User: The target is a thioesterase superfamily protein from Syntrophothermus: MQYEETENRGLEERLFSLVMDRCNRVRGLNTFGLKMTYLGNGTAGLKMVVGTEFSNAHGRTHGGLVAAALDTAIGVAVWTLGYDVVTLEMNLNYIAPVEVGDVVTCDGWVIHKGKTVVVGEGEMRDGNGKLMAKSRMTFYRVGELAGEDY

The starting minibinder is: DDDDDGKYRIIVQVYIDDDDDDDDSDHLVNVRIYKRVNGNWVLVGLVNVFGDNDADIEAMVAEGIEEALEQV

Folding the sequences together gives this model.
């Protein structure tokens, strides 16, 4: 039983279930405080609560956490294509600092759907909608998204 | 800016696969809708529409905009 449900924005139901099963098995999502908020056709959204264990000495979030959240949003958007992928490249611009205790959102979307190469983009924003970071990622397709294991 | 006028920005990006001999890519239309709120462009709509090589791009764009507007 879930306290909050991930919105299905038009993704075929079997694929929605496959992606959600995969997300629920990724231990890092809970550790990083990531919760998927929606899945669509080549799109995904999440929310992150920035925990104190990820702060630097000035109360700011380590850049790696920002990267992990964007990697998740964009990568899950790619999973909605039914593809199993690995990351080849990630470009990230840190635009504004993310603070411990912030609640931020990431939105990811596919911009190129090839048989072998997939490219996606994503944005991280704070609770007021301020742009915090942007990313573009290249993925290599390694197979079909499988329902039991990945 | 603290002057929130409620303006909208719609970004439509069309990615056309023009190689039709061994096409392993889809045509793709991405629509993002932002609303101006207290000096920030807040994302309020996000849709991808996919089509194969013979898909009607104009119809895909229209579909994408309509679907994204339903999210607003």
């Amino acid at each position: 039983m879930q306290y909050e449900e991930t919105e299905n924005r038009g993704l075929e139901e079997r694929l929605f279930s496959l992606v959600m099963d995969r997300c629920n098995r990724v231990r890092g999502l809970n550790t990083f405080g990531l919760k998927m908020t929606y899945l669509g056709n080549g799109t995904a959204g999440l929310k992150m609560v920035v925990g104190t264990e990820f702060s630097n000495a000035h109360g700011r979030t380590h850049g790696g956490l920002v990267a992990a959240a964007l990697d998740t949003a964009i990568g899950v958007a790619v999973w909605t294509l039914g593809y199993d992928v690995v990351t080849l490249e990630m470009n990230l611009n840190y635009i504004a600092p993310v603070e411990v205790g912030d609640v931020v959102t990431c939105d990811g979307w596919v911009i190129h759907k090839g048989k072998t190469v997939v490219v996606g983009e994503g944005e991280m924003r704070d609770g007021n909608g301020k742009l915090m970071a942007k990313s573009r990622m290249t993925f290599y397709r390694v197979g079909e998204l499988a329902g039991e294991d990945y | 800016d603290d002057d929130d006028d409620g303006k909208y920005r719609i970004i439509v990006q069309v990615y056309i696969d023009d190689d039709d001999d061994d096409d392993d890519s889809d045509h793709l239309v991405n629509v993002r809708i932002y609303k101006r709120v207290n000096g920030n462009w807040v994302l309020v709509g996000l849709v991808n529409v996919f089509g194969d090589n013979d898909a009607d791009i104009e119809a895909m764009v229209a579909e994408g905009i309509e679907e994204a507007l339903e999210q607003v």

Model: All structures and outcomes here come from computer predictions, with nothing measured in an assay.

User: The binder's Q13, on its first strand, only grazes the target's E121. What does Q13E do?

Model: It is predicted to strengthen binding, and this variant becomes the baseline for comparison. E13 puts a negative charge near the target's negative E121, which would normally be unfavorable, so the contacts don't explain the gain.

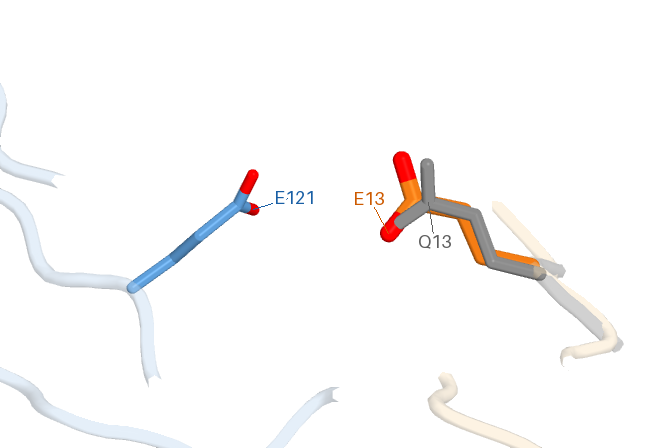
Q13E beside the target's E121, with the old side chain in gray, the new one in orange and target residues in blue. Each close-up shows one of several predicted models, with close polar atoms joined by dashes; a bond that most other predictions lack is treated as absent in the text.

User: Binder loop residue D26 forms a salt bridge with the target's K113. N48, on the third strand, hydrogen-bonds to the backbone of target G42 and V110 and rests against T43. What about D26Q+N48Y?

Model: That pair is predicted to weaken binding greatly, so the baseline stays. The model finds no reliable placement for the binder. Glutamine removes a charge, and tyrosine may be too bulky to reproduce asparagine's backbone bonds, but this variant can't separate the two effects.

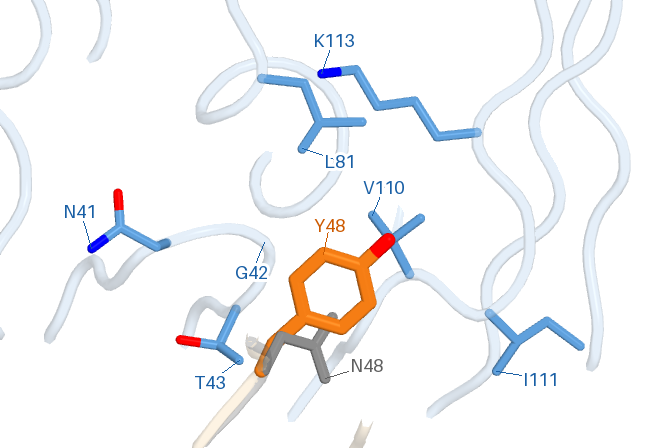
N48Y with target residues N41, G42, T43, L81, V110, I111 and K113.

User: L28, on the binder's second strand, lies against the target's V110 and I111. How does L28V fare?

Model: Predicted binding is about the same, and the swap isn't kept. The shorter valine holds on to I111 but loses V110, while the binder's N48 loses its bond to target G42. A smaller branched hydrophobic residue seems adequate here.

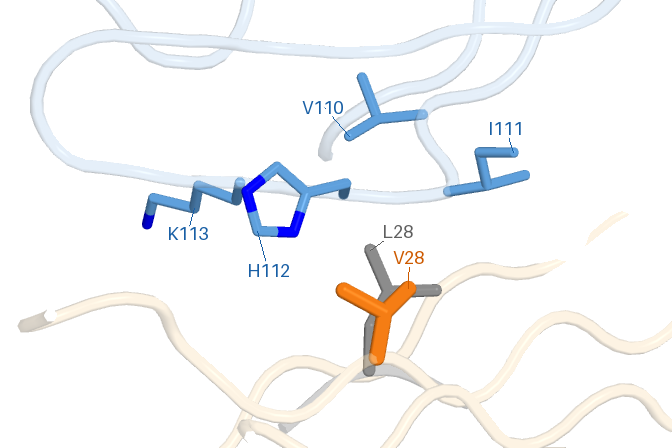
L28V with target residues V110, I111, H112 and K113.

User: F50, on the binder's third strand, covers the target's N41, G42, L81, V110 and K113. What happens with F50I?

Model: The variant performs on a par with the baseline in silico and is set aside. Isoleucine only brushes N41, L81 and K113, while the binder's D23 gains contact with target G114 and a hydrogen bond to the K115 backbone. Those gains might compensate, or the ring may simply contribute little.

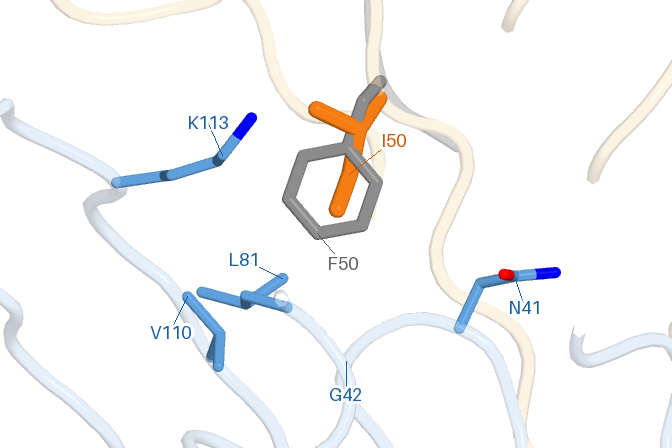
F50I with target residues N41, G42, L81, V110 and K113.

User: Back at the binder's L28, against target V110 and I111, what does L28M do?

Model: It is expected to be a weaker binder, so leucine stays. Methionine reaches both of the same residues, and the contacts alone don't explain the drop. Its flexible, unbranched chain may fit this surface less snugly than leucine or valine.

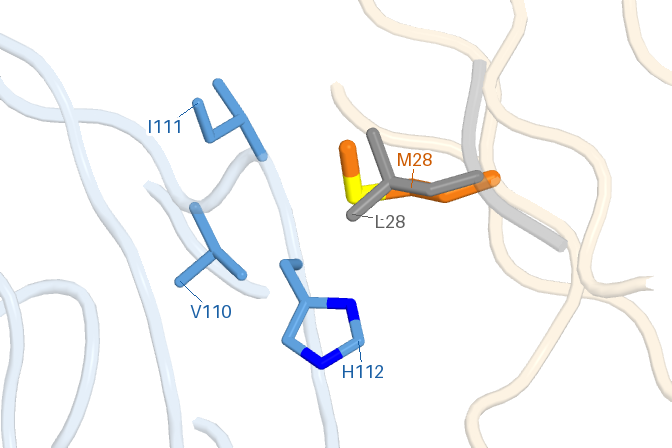
L28M with target residues V110, I111 and H112.

User: And D26T, replacing the binder aspartate that pairs with target K113?

Model: No real change in binding is predicted, and the baseline stands. Threonine has no charge and makes only glancing contact with K113. The salt bridge therefore looks dispensable, as ion pairs exposed to water often are.

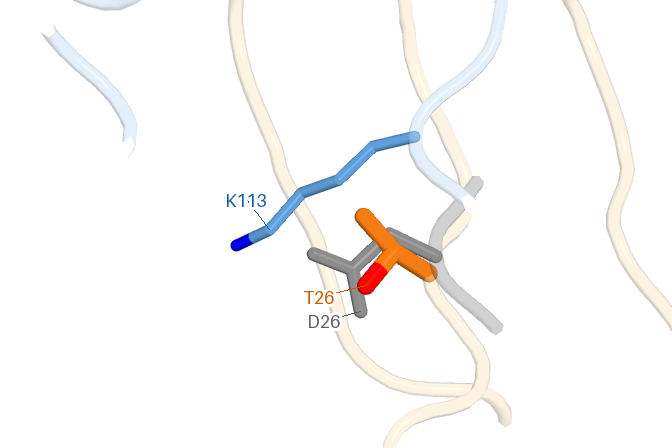
D26T with the target's K113.

User: The binder's N30, on the second strand, sits against target W109. What if it changes along with D26, the partner of K113, and N48, which bonds to the G42 and V110 backbone, in D26Q+N30L+N48F?

Model: This variant underperforms badly in silico and is dropped. No dependable bound arrangement emerges. Since D26T gave up the salt bridge harmlessly, suspicion falls on a second aromatic ring at position 48, though neither D26Q nor N30L is cleared.

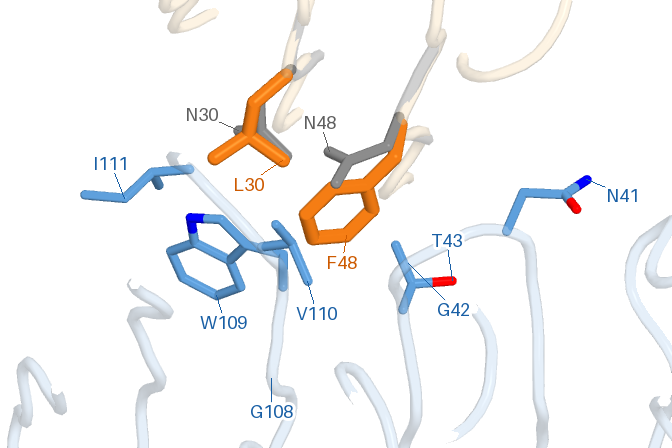
N48F and N30L laid onto the earlier design's pose, with target residues N41, G42, T43, G108, W109, V110 and I111.

User: D17 is in a binder loop and has no consistent contact with the target. What comes of D17M?

Model: Binding is predicted to stay much as it is, so the swap isn't adopted. Methionine just reaches the target's H112, probably burying too little hydrophobic surface to matter.

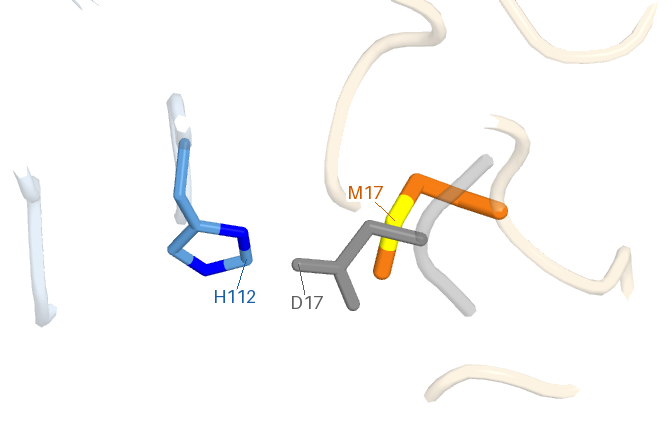
D17M with the target's H112.

User: How about D26E, at the binder's salt bridge to target K113?

Model: It is expected to bind about as well as the baseline, which keeps D26. Glutamate preserves the salt bridge and also lies along K113. With threonine and glutamate both tolerated, this position seems undemanding about charge and length.

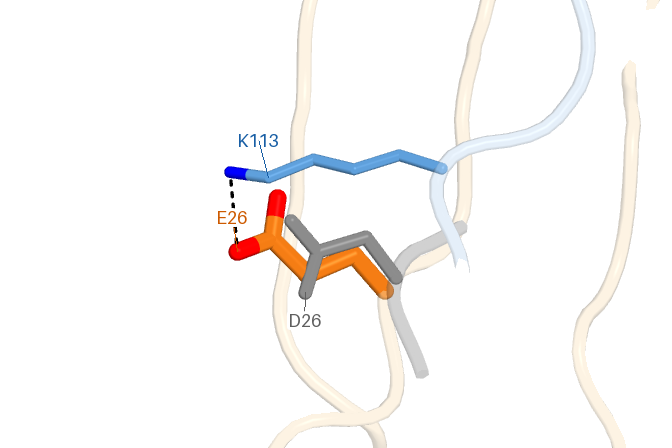
D26E with the target's K113.

User: The binder's N48 touches target T43 and bonds to the backbone of G42 and V110. What does N48L do alone?

Model: It is predicted to diminish binding sharply, and N48 stays. The binder again has no trustworthy docked position. Leucine is close to asparagine in size but cannot hydrogen-bond through its side chain, which suggests that the amide is what counts. Losing it could also account for both variants with an aromatic residue here.

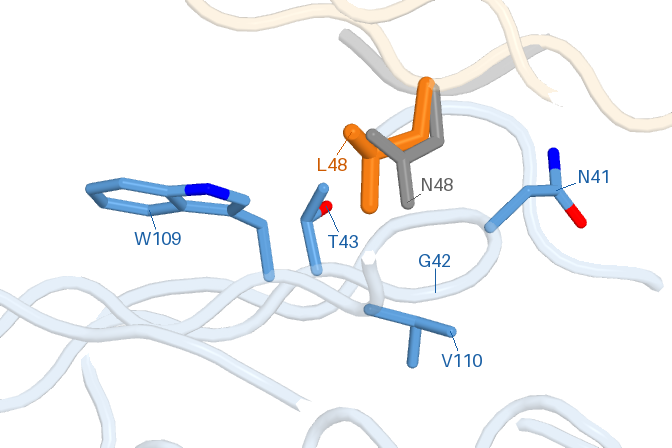
N48L laid onto the earlier design's pose, with target residues N41, G42, T43, W109 and V110.

User: In the binder, D17 has no regular partner, V42 on the third strand skims target N128 and G129, and F50 covers the patch around target L81. What about D17T+V42S+F50N?

Model: The three together leave predicted binding essentially unchanged and aren't carried forward. T17 makes no lasting contact, S42 skims the same two residues, and N50 lets go of the patch. Together with F50I, this suggests that the ring matters less than its broad footprint implies.

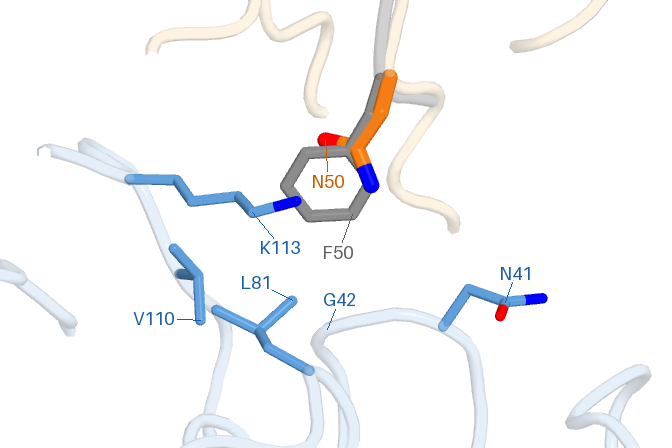
F50N with target residues N41, G42, L81, V110 and K113.

User: Binder loop residues D20 and D22 have no stable target contacts, while L46, on the third strand, nestles against the target's Y38, T43 and W109. How does D20L+D22I+L46K do?

Model: It is expected to be a far weaker binder and is discarded. The model can't place it with confidence. The likeliest cause is a charged lysine in a largely aromatic site suited to leucine, although the two new hydrophobic loop residues could contribute.

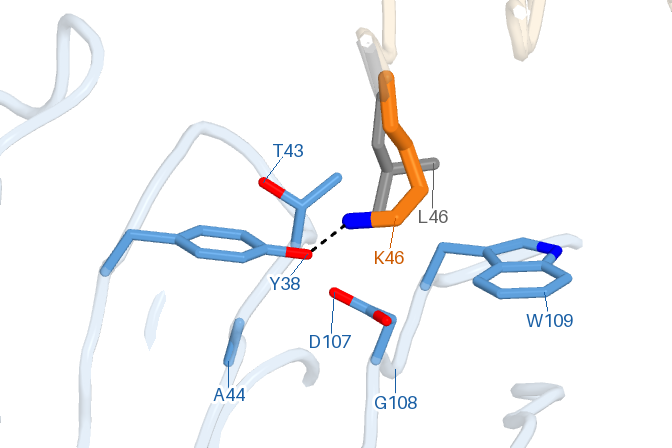
L46K with target residues Y38, T43, A44, D107, G108 and W109.

User: The binder's H27, on the second strand, has no persistent target contact, and its V42 lightly touches target N128 and G129. What is the result of H27N+V42R?

Model: The pair is predicted to boost binding and joins Q13E in the baseline. N27 still has no partner, whereas R42 hydrogen-bonds to the backbone of target G127. Arginine's reach and hydrogen-bond donors plausibly suit this loop, but neither swap is tested alone.

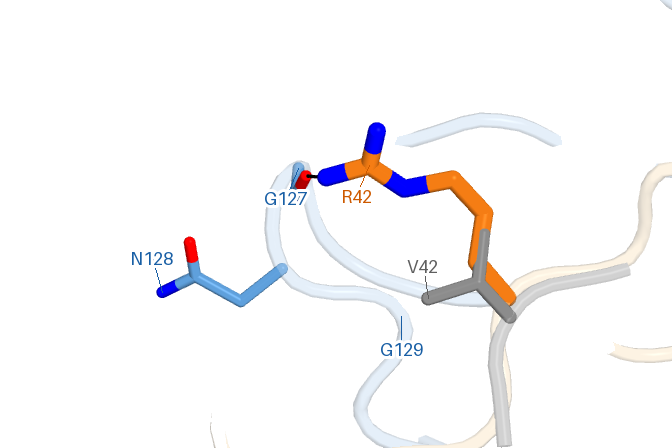
V42R with target residues G127, N128 and G129.

User: On this baseline, the binder's L28 still meets target V110 and I111. What does L28V do now?

Model: It comes out level in silico, and leucine is retained. As before, valine touches only I111, and the binder's N48 loses its bond to target G42. That one bond appears expendable while the bond to V110 remains.

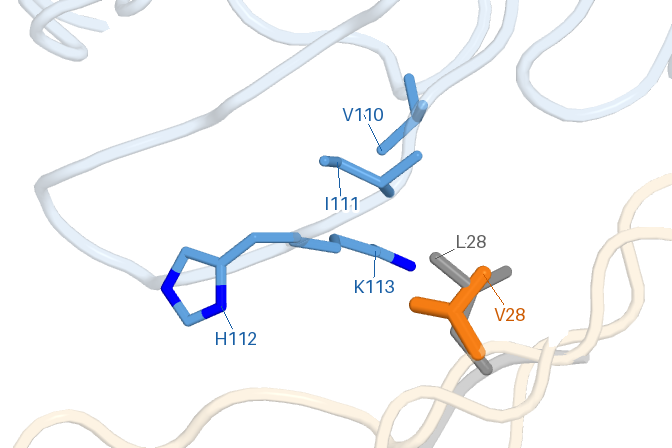
L28V with target residues V110, I111, H112 and K113.

User: The binder's I16, in a loop, and A62, in the helix, make no regular target contact. Its loop residue S25 brushes target H112, K113 and G114. What about I16L+S25A+A62R?

Model: This variant outperforms the baseline in silico, and all three swaps are carried forward. A25 brushes the same residues, and L16 and R62 gain no partners, so the contacts offer no explanation. An effect on the binder's own shape is possible, but no single swap can take the credit.

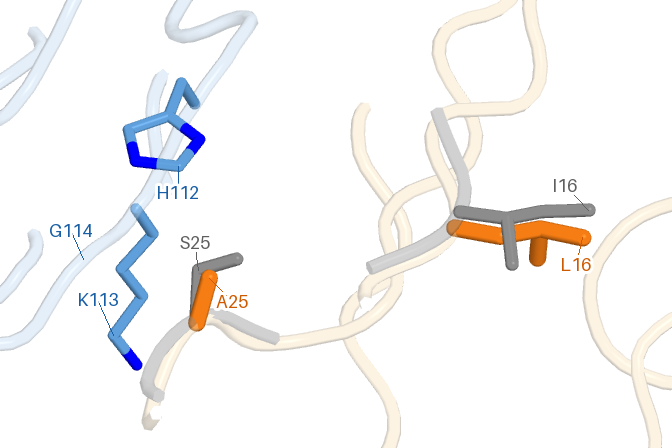
S25A and I16L, with target residues H112, K113 and G114.

User: L43, on the binder's third strand, leans on the target's D107. How does L43V turn out?

Model: It is predicted to weaken binding, so L43 remains. Valine still touches D107, but the binder's L46 loses contact with target Y38. The shorter side chain may fill the space less well and let the strand shift.

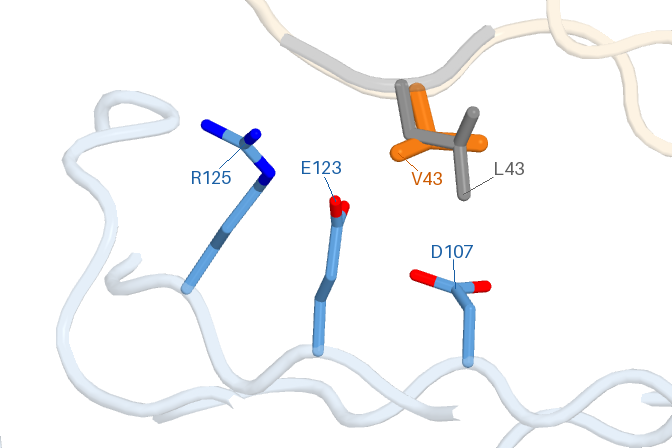
L43V with target residues D107, E123 and R125.

User: The binder's D26 now meets target K113 through a salt bridge, close packing and a hydrogen bond between their backbones. D52, in a binder loop, has no steady partner. What does D26E+D52A do?

Model: Predicted binding hardly moves, and the baseline is unchanged. E26 keeps all three interactions, and A52 stays out of contact. The binder's L46 loses target Y38 here too, so that loss alone probably doesn't explain the L43V result.

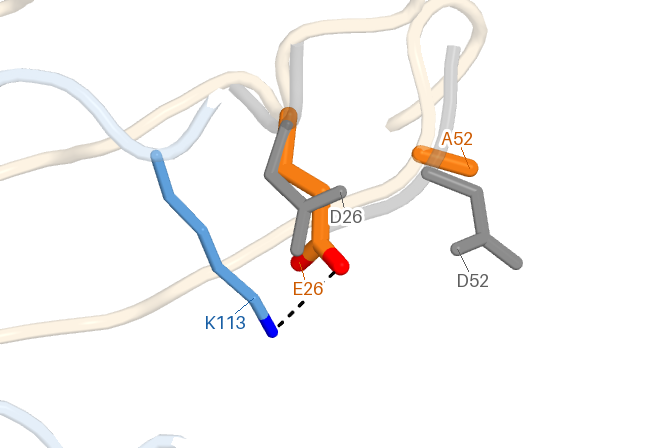
D26E and D52A, with the target's K113.

User: The binder's L28 lies on target V110 and I111. On its third strand, N40 rests against target G129 and K130, and V47 grazes target T43. What happens with L28E+N40E+V47D?

Model: The combination is predicted to diminish binding severely and isn't kept. Contacts change little: E28 meets the same pair, E40 adds N128, and D47 still grazes T43. A charge against hydrophobic V110 and I111 is probably costly, and aspartate is a poor strand former, but the three effects can't be separated.

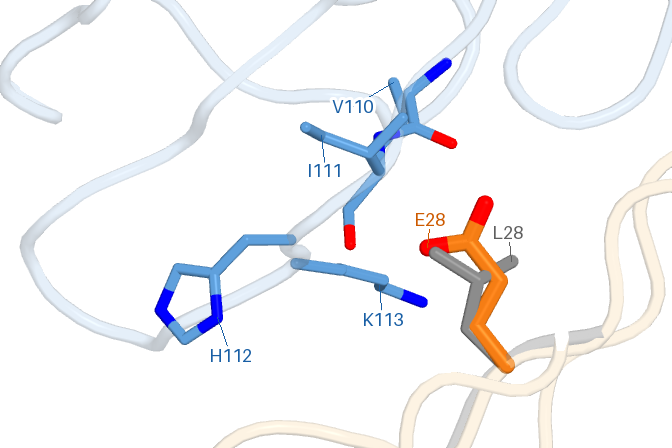
L28E with target residues V110, I111, H112 and K113.

User: Which design is best overall?

Model: The one carrying Q13E+I16L+S25A+H27N+V42R+A62R. It has a confidently modelled interface and is expected to be a much stronger binder than the start. Its sequence is: DDDDDGKYRIIVEVYLDDDDDDDDADNLVNVRIYKRVNGNWRLVGLVNVFGDNDADIEAMVREGIEEALEQV

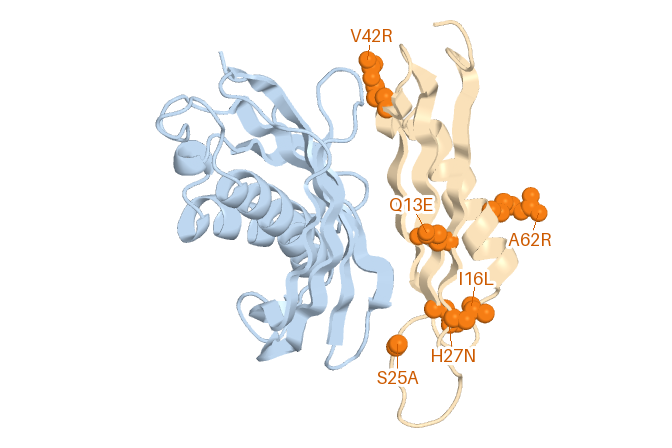
The whole final complex, with the target in pale blue, the binder in pale orange and side chains that differ from the start as orange spheres.

User: What does this target want from a binder?

Model: The predictions favor a binder that lays its strands across the target's W109, V110 and I111. The clearest preference is for asparagine at binder position 48, bonding to the target backbone at V110 and G42. Leucine is favored over valine at 43, beside target D107. Position 28 suits a branched hydrophobic residue, leucine or valine, against I111. Leucine at 46, against target T43 and W109, also looks worth keeping, though it is only changed alongside other residues.

The modelled interface also includes binder Y15 on target I111, N30 and R32 on W109, Y34 bonding to E123, and Q71 bonding to R9. None of these is tested alone. Binder positions 17, 26 and 50 tolerate varied side chains.

The predicted gains come from the edges of the interface or beyond: glutamate at 13, the H27N+V42R pair and the I16L+S25A+A62R trio. Their causes are uncertain, and even the bond from R42 to target G127 is not among the final design's main contacts.

The predictions argue against hydrophobic or aromatic replacements for the binder's N48, methionine at 28 and valine at 43. Less certainly, since the evidence comes from combined swaps, they also disfavor charged side chains at 28, 46 and 47.